# Antibody Fv variants against nucleoid-associated protein CFK52_01580

The target was CFK52_01580 from Chloracidobacterium: MKLPGLDRLPGFERAMEQMQQKQEEMKRALESARCEGASGGGMVRVTVNGLKQVISVKLDPEALSDKEMLEALIVAAVNEAGRRADEATQQQMQQQMSGLLGNLKIPGMS

The starting Fv, numbered sequentially along each chain, was: VH: QVQLVQSGAEVKKPGASVKVSCKGSGYTFTDSYIHWVRQAPGQRLEWIGEIYPKSGDTYYNQKFKGRVTLTVDISASTAYMELSSLRSEDTAVYYCARLEKLKKFGRTLGVWGQGTLVTVSS VL: DVVMTQSPLSLPVTPGEPASISCRSSQSLELLNRVITLNWYLQKPGQSPQLLIYGASNRFSGVPDRFSGSGSGTDFTLKISRVEAEDVGVYYCMQNYYFPITFGQGTKVEIK

This is the structural model for those sequences.
Amino acid sequence: MKLPGLDRLPGFERAMEQMQQKQEEMKRALESARCEGASGGGMVRVTVNGLKQVISVKLDPEALSDKEMLEALIVAAVNEAGRRADEATQQQMQQQMSGLLGNLKIPGMS
Amino acid sequence: QVQLVQSGAEVKKPGASVKVSCKGSGYTFTDSYIHWVRQAPGQRLEWIGEIYPKSGDTYYNQKFKGRVTLTVDISASTAYMELSSLRSEDTAVYYCARLEKLKKFGRTLGVWGQGTLVTVSS
Amino acid sequence: DVVMTQSPLSLPVTPGEPASISCRSSQSLELLNRVITLNWYLQKPGQSPQLLIYGASNRFSGVPDRFSGSGSGTDFTLKISRVEAEDVGVYYCMQNYYFPITFGQGTKVEIK
């Protein structure tokens, strides 16, 4: 969404290029991040990346003895891993915005 | 029978690190998770994390991530907890405990070490 | 994090009388009426915690039958049918359905 008149400010094109570079760096950081969720006292463990893509699922053998229980434990572990990924994404966004504001100290922006 | 024996009390200054040991006996050490729990004076029990000795896989309470490291020495049947950048609020009794796998999908901490007092004072 | 809340926090009792301790969780600890991840521990003076009840209602090996647990969802109870002098200490409920594992504040049971 473009704000009216921002494309006419001095340095706007450079600021947009820096934003695009930061977005790509953020995406790569999220893809390489690893967040784990566990359920049932560790019977099911799920690893996701910062984009919440599932990377791996590990099961204790006793979790295989009851299919309905296992399915519910997987849901719980995936959701927990997603919550941890959301926390990591929030922290990454705060760091990127802080660095971005430091790089964008253009006259009139601070 | 099944026993977890911890290292002795430690006194540390703020900013230091401490490494507590937990030696298991009476069972196959690599078959069971080891958990770490602490209790500050007058406070509730607080979970630190777990380690699976066979793989070295760990899971940490986010509160301690970045300051705690759990390791094992399989040949010595010993687990270790190292806590760095100590503060006065880290003064507590630190316990290791073995995960018990029980009937009806029970999984909880059934065998505990005797505890290790870590005192952090200036 | 799942918050565990116990009541009462202090429970003076007369030997031979019953005692009851409540534990409430901020989230359901029950999965499909099959898995209940609520556990009870006793920490006697100067000792490590010891497991009493797992899965809300199952006594751990060697635990006397005067101890019983019940409850589901978010509300759980530990009962001691006849308190003995050796039962003094702090009782904790604990959940391990979600990590981090979390404990209640403790209920100190002591003889009047």

All structures and binding effects were computed rather than measured, and may be mistaken.

## VL N96D

With VL N96D, binding was expected to stay level with the starting design, the initial reference. This CDR-L3 position hydrogen-bonded to target Gly41 backbone to backbone, which Asp did just as Asn had.

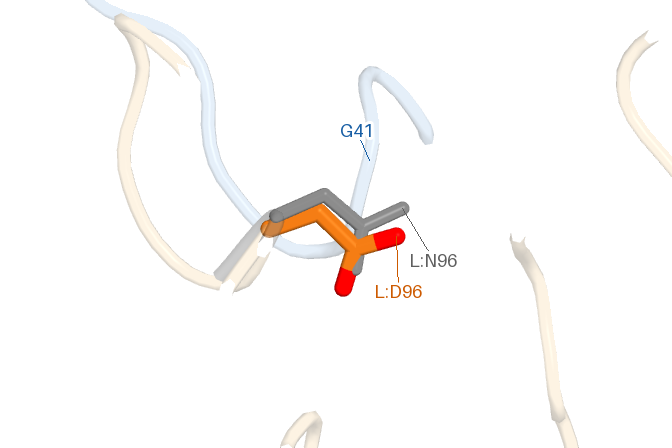
VL N96D beside target Gly41, with the old side chain gray, the new one orange and the target blue. Each close-up shows one of several predicted models, with close polar atoms joined by dashes; only those that persist from model to model count as bonds in the text.

## VH E50Q+F105V

With VH E50Q+F105V in place, predicted binding was worse than the reference's. VH Glu50 in CDR-H2 had formed a salt bridge with target Arg45, and VH Phe105 in CDR-H3 had rested against target Asp66 and Met69. The candidate could not be placed reliably, so lost charge, lost bulk or both may have mattered.

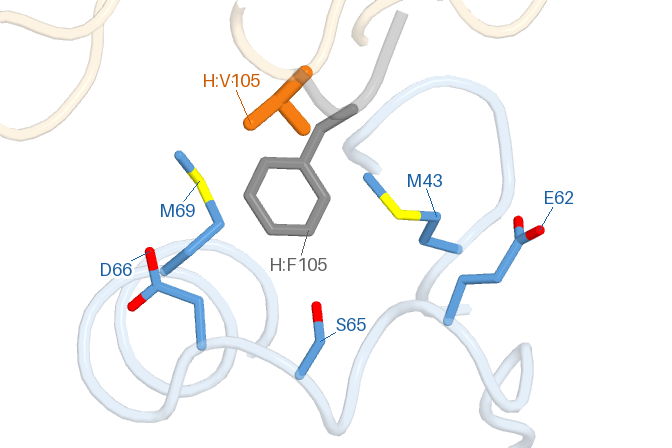
VH F105V with target Met43, Asp66 and Met69.

## VL L31M

VL L31M was predicted to be neutral for binding. Both hydrophobic side chains reached from CDR-L1 to Ala72 and Leu73 on a target helix. The mutation was not kept.

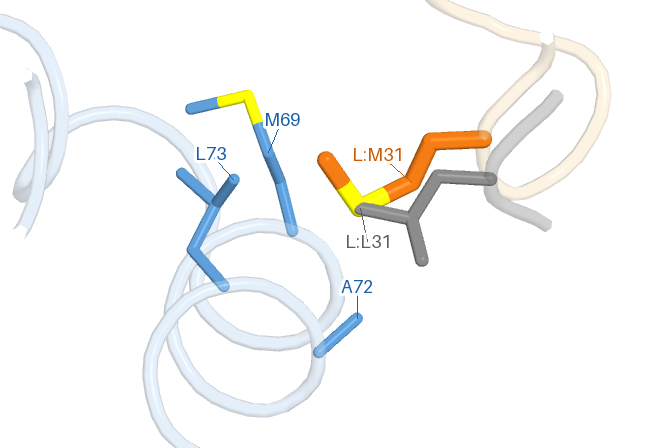
VL L31M with target Met69, Ala72 and Leu73.

## VL L32I

The computed effect of VL L32I was neutral, leaving the reference unchanged. Ile lay against target Glu68 as Leu had, suggesting that this CDR-L1 contact tolerated different branching.

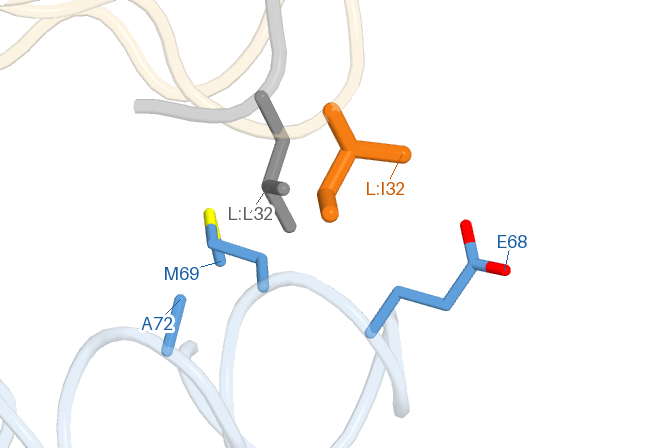
VL L32I with target Glu68, Met69 and Ala72.

## VH Y59P

After VH Y59P, binding was expected to match the reference. In CDR-H2, VH Tyr59 had covered target Glu36, Gly37, Ala38 and Arg84, hydrogen-bonding to Arg84 and the Glu36 backbone. Pro touched only Glu36. New contacts from VL Tyr98 to target Glu80 and VL Phe99 to target Arg84 may have compensated. Pro was not adopted.

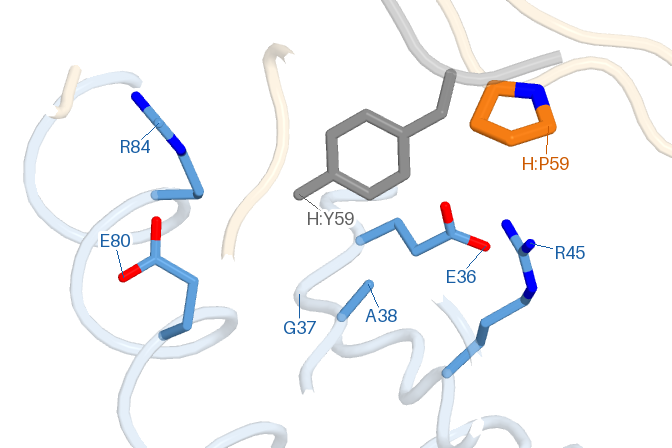
VH Y59P with target Glu36, Gly37, Ala38 and Arg84.

## VH Y59F+L99V

Carrying VH Y59F+L99V, the Fv was predicted to engage the target better, and it became the reference. VH Phe59 lost the tyrosine's hydrogen bonds but stayed against the target strand at Glu36 and Ala38. In CDR-H3, VH Leu99 had only grazed target Gly41, and Val made no lasting contact.

Meanwhile VL Asn96, Tyr97 and Tyr98 settled against target Gly41, Gly40 and Glu80, respectively. Closer seating of CDR-L3 may explain the gain, which neither mutation could claim alone.

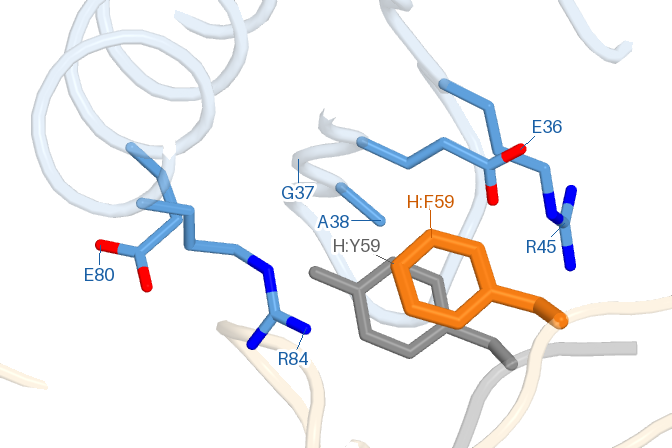
VH Y59F with target Glu36, Ala38 and Arg84.

## VH Y52D + VL R34G

VH Y52D + VL R34G was predicted to be severely detrimental to binding, and gave no trustworthy complex. VH Tyr52 in CDR-H2 had lacked a stable contact, whereas VL Arg34 in CDR-L1 had paired with target Asp66. Losing that salt bridge while adding negative charge against a largely acidic site was a plausible cause, though the mutations were not separated.

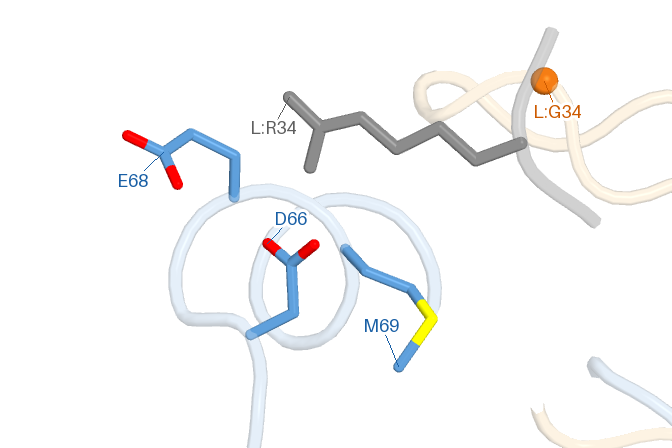
VL R34G laid onto the reference's pose, with target Asp66, Glu68 and Met69.

## VH F105K + VL N96Q

The modelled effect of VH F105K + VL N96Q was a large reduction in binding. VH Phe105 had contacted target Met43, Glu62 and Met69, and VL Asn96 had held target Gly41. Lys probably suited the methionines poorly, but the candidate's placement was uncertain and the longer Gln may also have contributed.

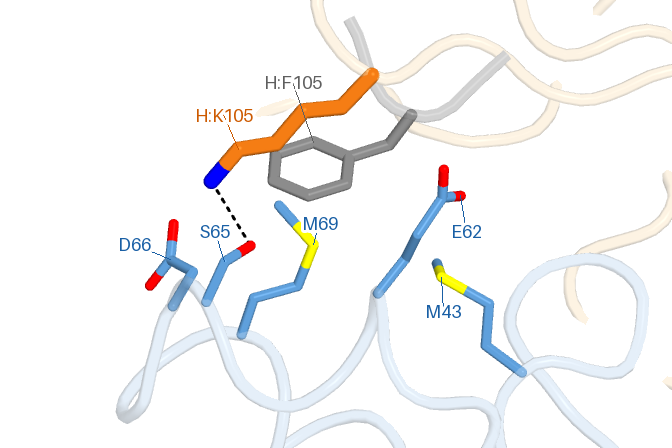
VH F105K with target Met43, Glu62 and Met69.

## VH K101N + VL L31P

With VH K101N + VL L31P, binding was expected to decrease. VH Lys101 in CDR-H3 had only brushed target Asp60 and Glu62, and Asn gained a hydrogen bond to Glu62. However, VL Pro31 gave up Leu's hold on target Ala72 and Leu73, while VL Leu32 left target Glu68 and VH Phe105 left target Met69. Lost packing along the helix probably outweighed the new bond.

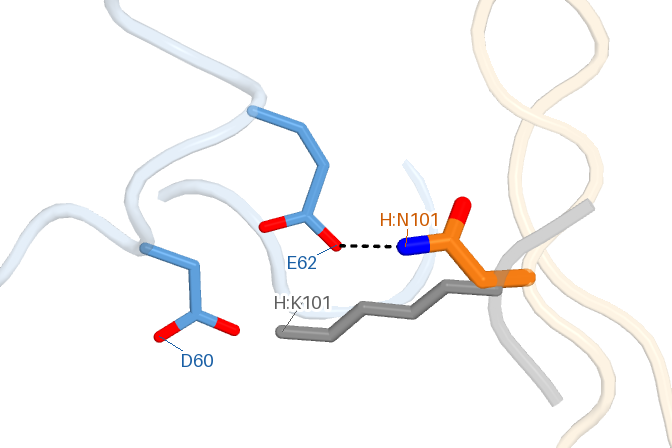
VH K101N with target Asp60 and Glu62.

## VH D57W

With VH D57W in place, predicted engagement was worse than the reference's. This CDR-H2 mutation traded a salt bridge with target Lys58 for contact with target Arg45, and VL Leu32 and Tyr98 lost some packing. Aromatic bulk apparently could not replace the charge pair.

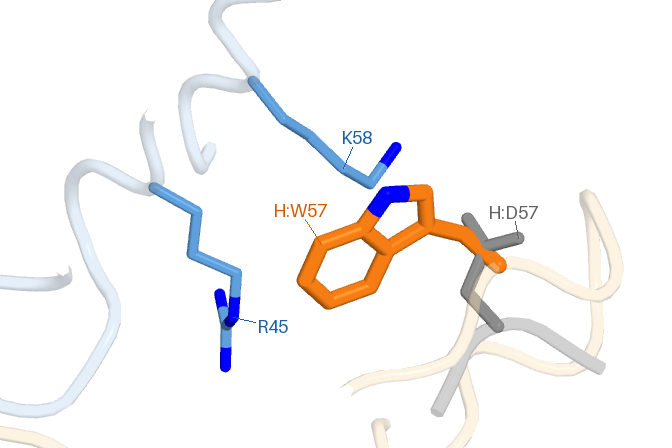
VH D57W with target Arg45 and Lys58.

## VL T37W

VL T37W was predicted to be highly beneficial for binding, and this candidate became the reference. Like Thr, Trp at this CDR-L1 position lay against target Gly40, whose lack of a side chain may leave room for a broad ring.

Elsewhere, VH Tyr33 gained contact with target Asp60, and VH Phe105 with target Asp66 and Leu73, while VL Asn96 lost its packing against target Gly41. The local contact did not explain so large a gain, but Trp may have filled space and braced neighbouring loops.

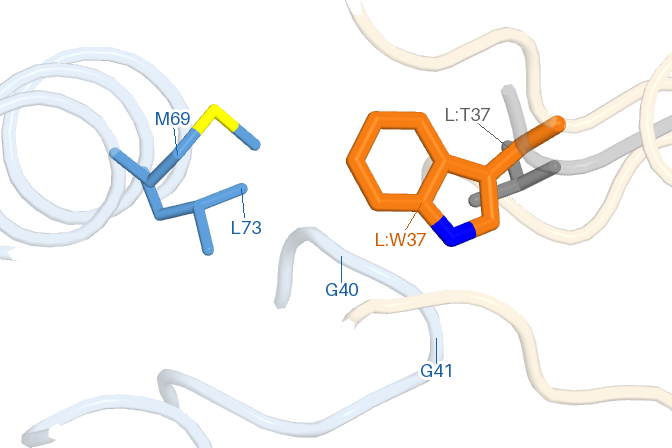
VL T37W with target Gly40, Gly41, Met69 and Leu73.

## VL L32M

Judged against the reference, the computed effect of VL L32M was neutral. Met covered the same helical patch as Leu, target Glu68, Met69 and Ala72, and was not kept.

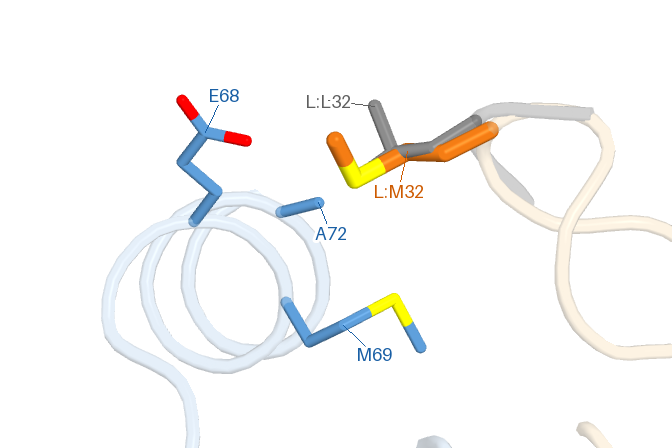
VL L32M with target Glu68, Met69 and Ala72.

## VL N33K+Y98L

Once VL N33K+Y98L was introduced, binding was expected to increase, and both mutations entered the reference. Neither Asn nor Lys at VL 33 in CDR-L1 touched the target consistently. In CDR-L3, VL Leu98 kept Tyr's contacts with target Ala76 and Glu80 and added Ser39, although VL Tyr97 lost its packing against target Gly40. Leu may have fitted better, or Lys may have complemented the acidic surface from a distance.

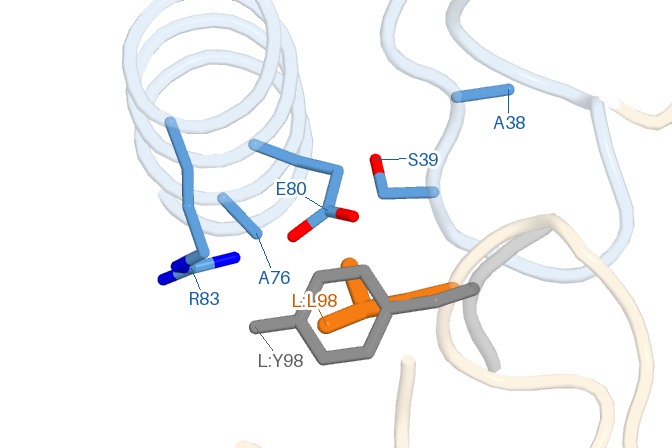
VL Y98L with target Ser39, Ala76 and Glu80.

## VL N96T

With VL N96T, the target was predicted to be engaged about as well as by the reference, which stood. The backbone hydrogen bond to target Gly41 survived, though local packing and the contact of VL Leu98 with target Glu80 did not. A new hydrogen bond from VH Arg107 to the Gly41 backbone may have offset this.

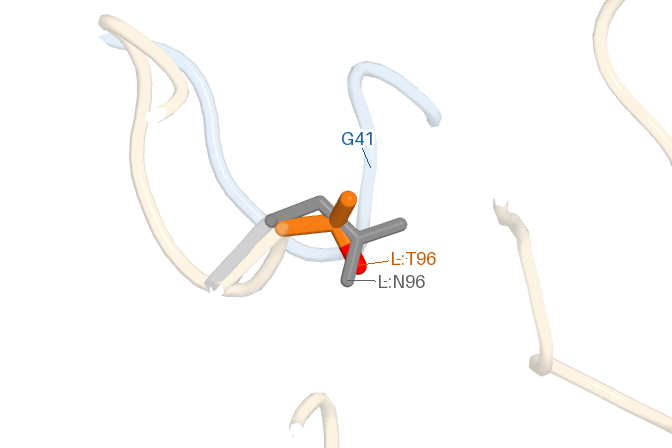
VL N96T with target Gly41.

## VL F99Y

VL F99Y was predicted to be neutral for binding and was not kept. Tyr preserved this CDR-L3 position's backbone bond to target Ala38 and its contacts with Ala38, Gly41 and Gly42. It added hydrogen bonds to both glycine backbones, which perhaps only repaid the cost of stripping water from the hydroxyl.

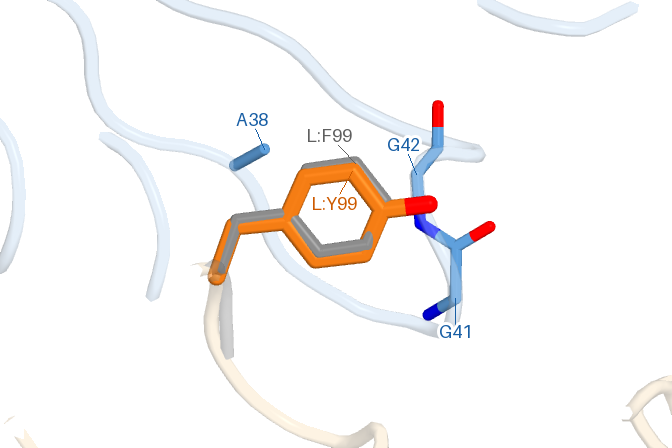
VL F99Y with target Ala38, Gly41 and Gly42.

## VH Y59F+L99V with VL N33K+T37W+Y98L

The best design, confidently modelled and predicted to bind far better than the start, was: VH: QVQLVQSGAEVKKPGASVKVSCKGSGYTFTDSYIHWVRQAPGQRLEWIGEIYPKSGDTFYNQKFKGRVTLTVDISASTAYMELSSLRSEDTAVYYCARVEKLKKFGRTLGVWGQGTLVTVSS VL: DVVMTQSPLSLPVTPGEPASISCRSSQSLELLKRVIWLNWYLQKPGQSPQLLIYGASNRFSGVPDRFSGSGSGTDFTLKISRVEAEDVGVYYCMQNYLFPITFGQGTKVEIK

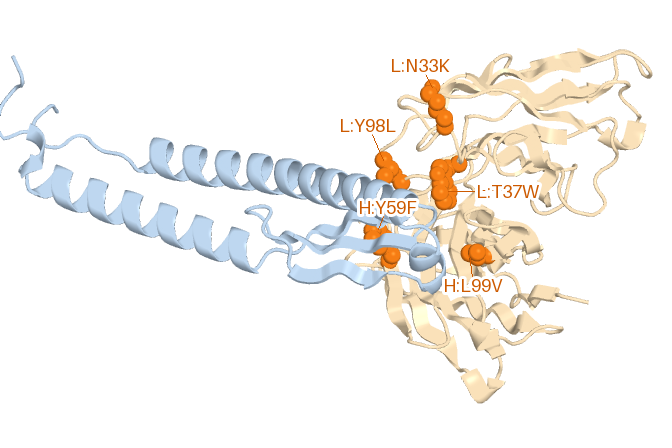
The final complex, with the target pale blue, the Fv pale orange and mutated side chains as orange spheres.

The predictions favored close cover of the target's Ala38 to Gly42 stretch, with Trp at VL 37, an aromatic ring at VL 99 and backbone hydrogen bonds from VL 96, 97 and 99. They also favored hydrophobic side chains against the target helix around Met69 and Leu73: Phe at VH 105, and Leu or similar at VL 31 and 32. VH Phe59 and VL Leu98 were favored too, though only within paired mutations.

Charge pairs completed the modelled interface: VH Asp57 with target Lys58, VH Arg107 with target Asp60 and Glu62, VL Arg34 with target Asp66 and Glu68, and VL Asp1 with target Arg84. The predictions argued against Trp at VH 57 and, on evidence from paired mutations, against Pro at VL 31, Val or Lys at VH 105, and removing the charge at VH 50 or VL 34. Extra hydrogen bonds alone brought no predicted gain.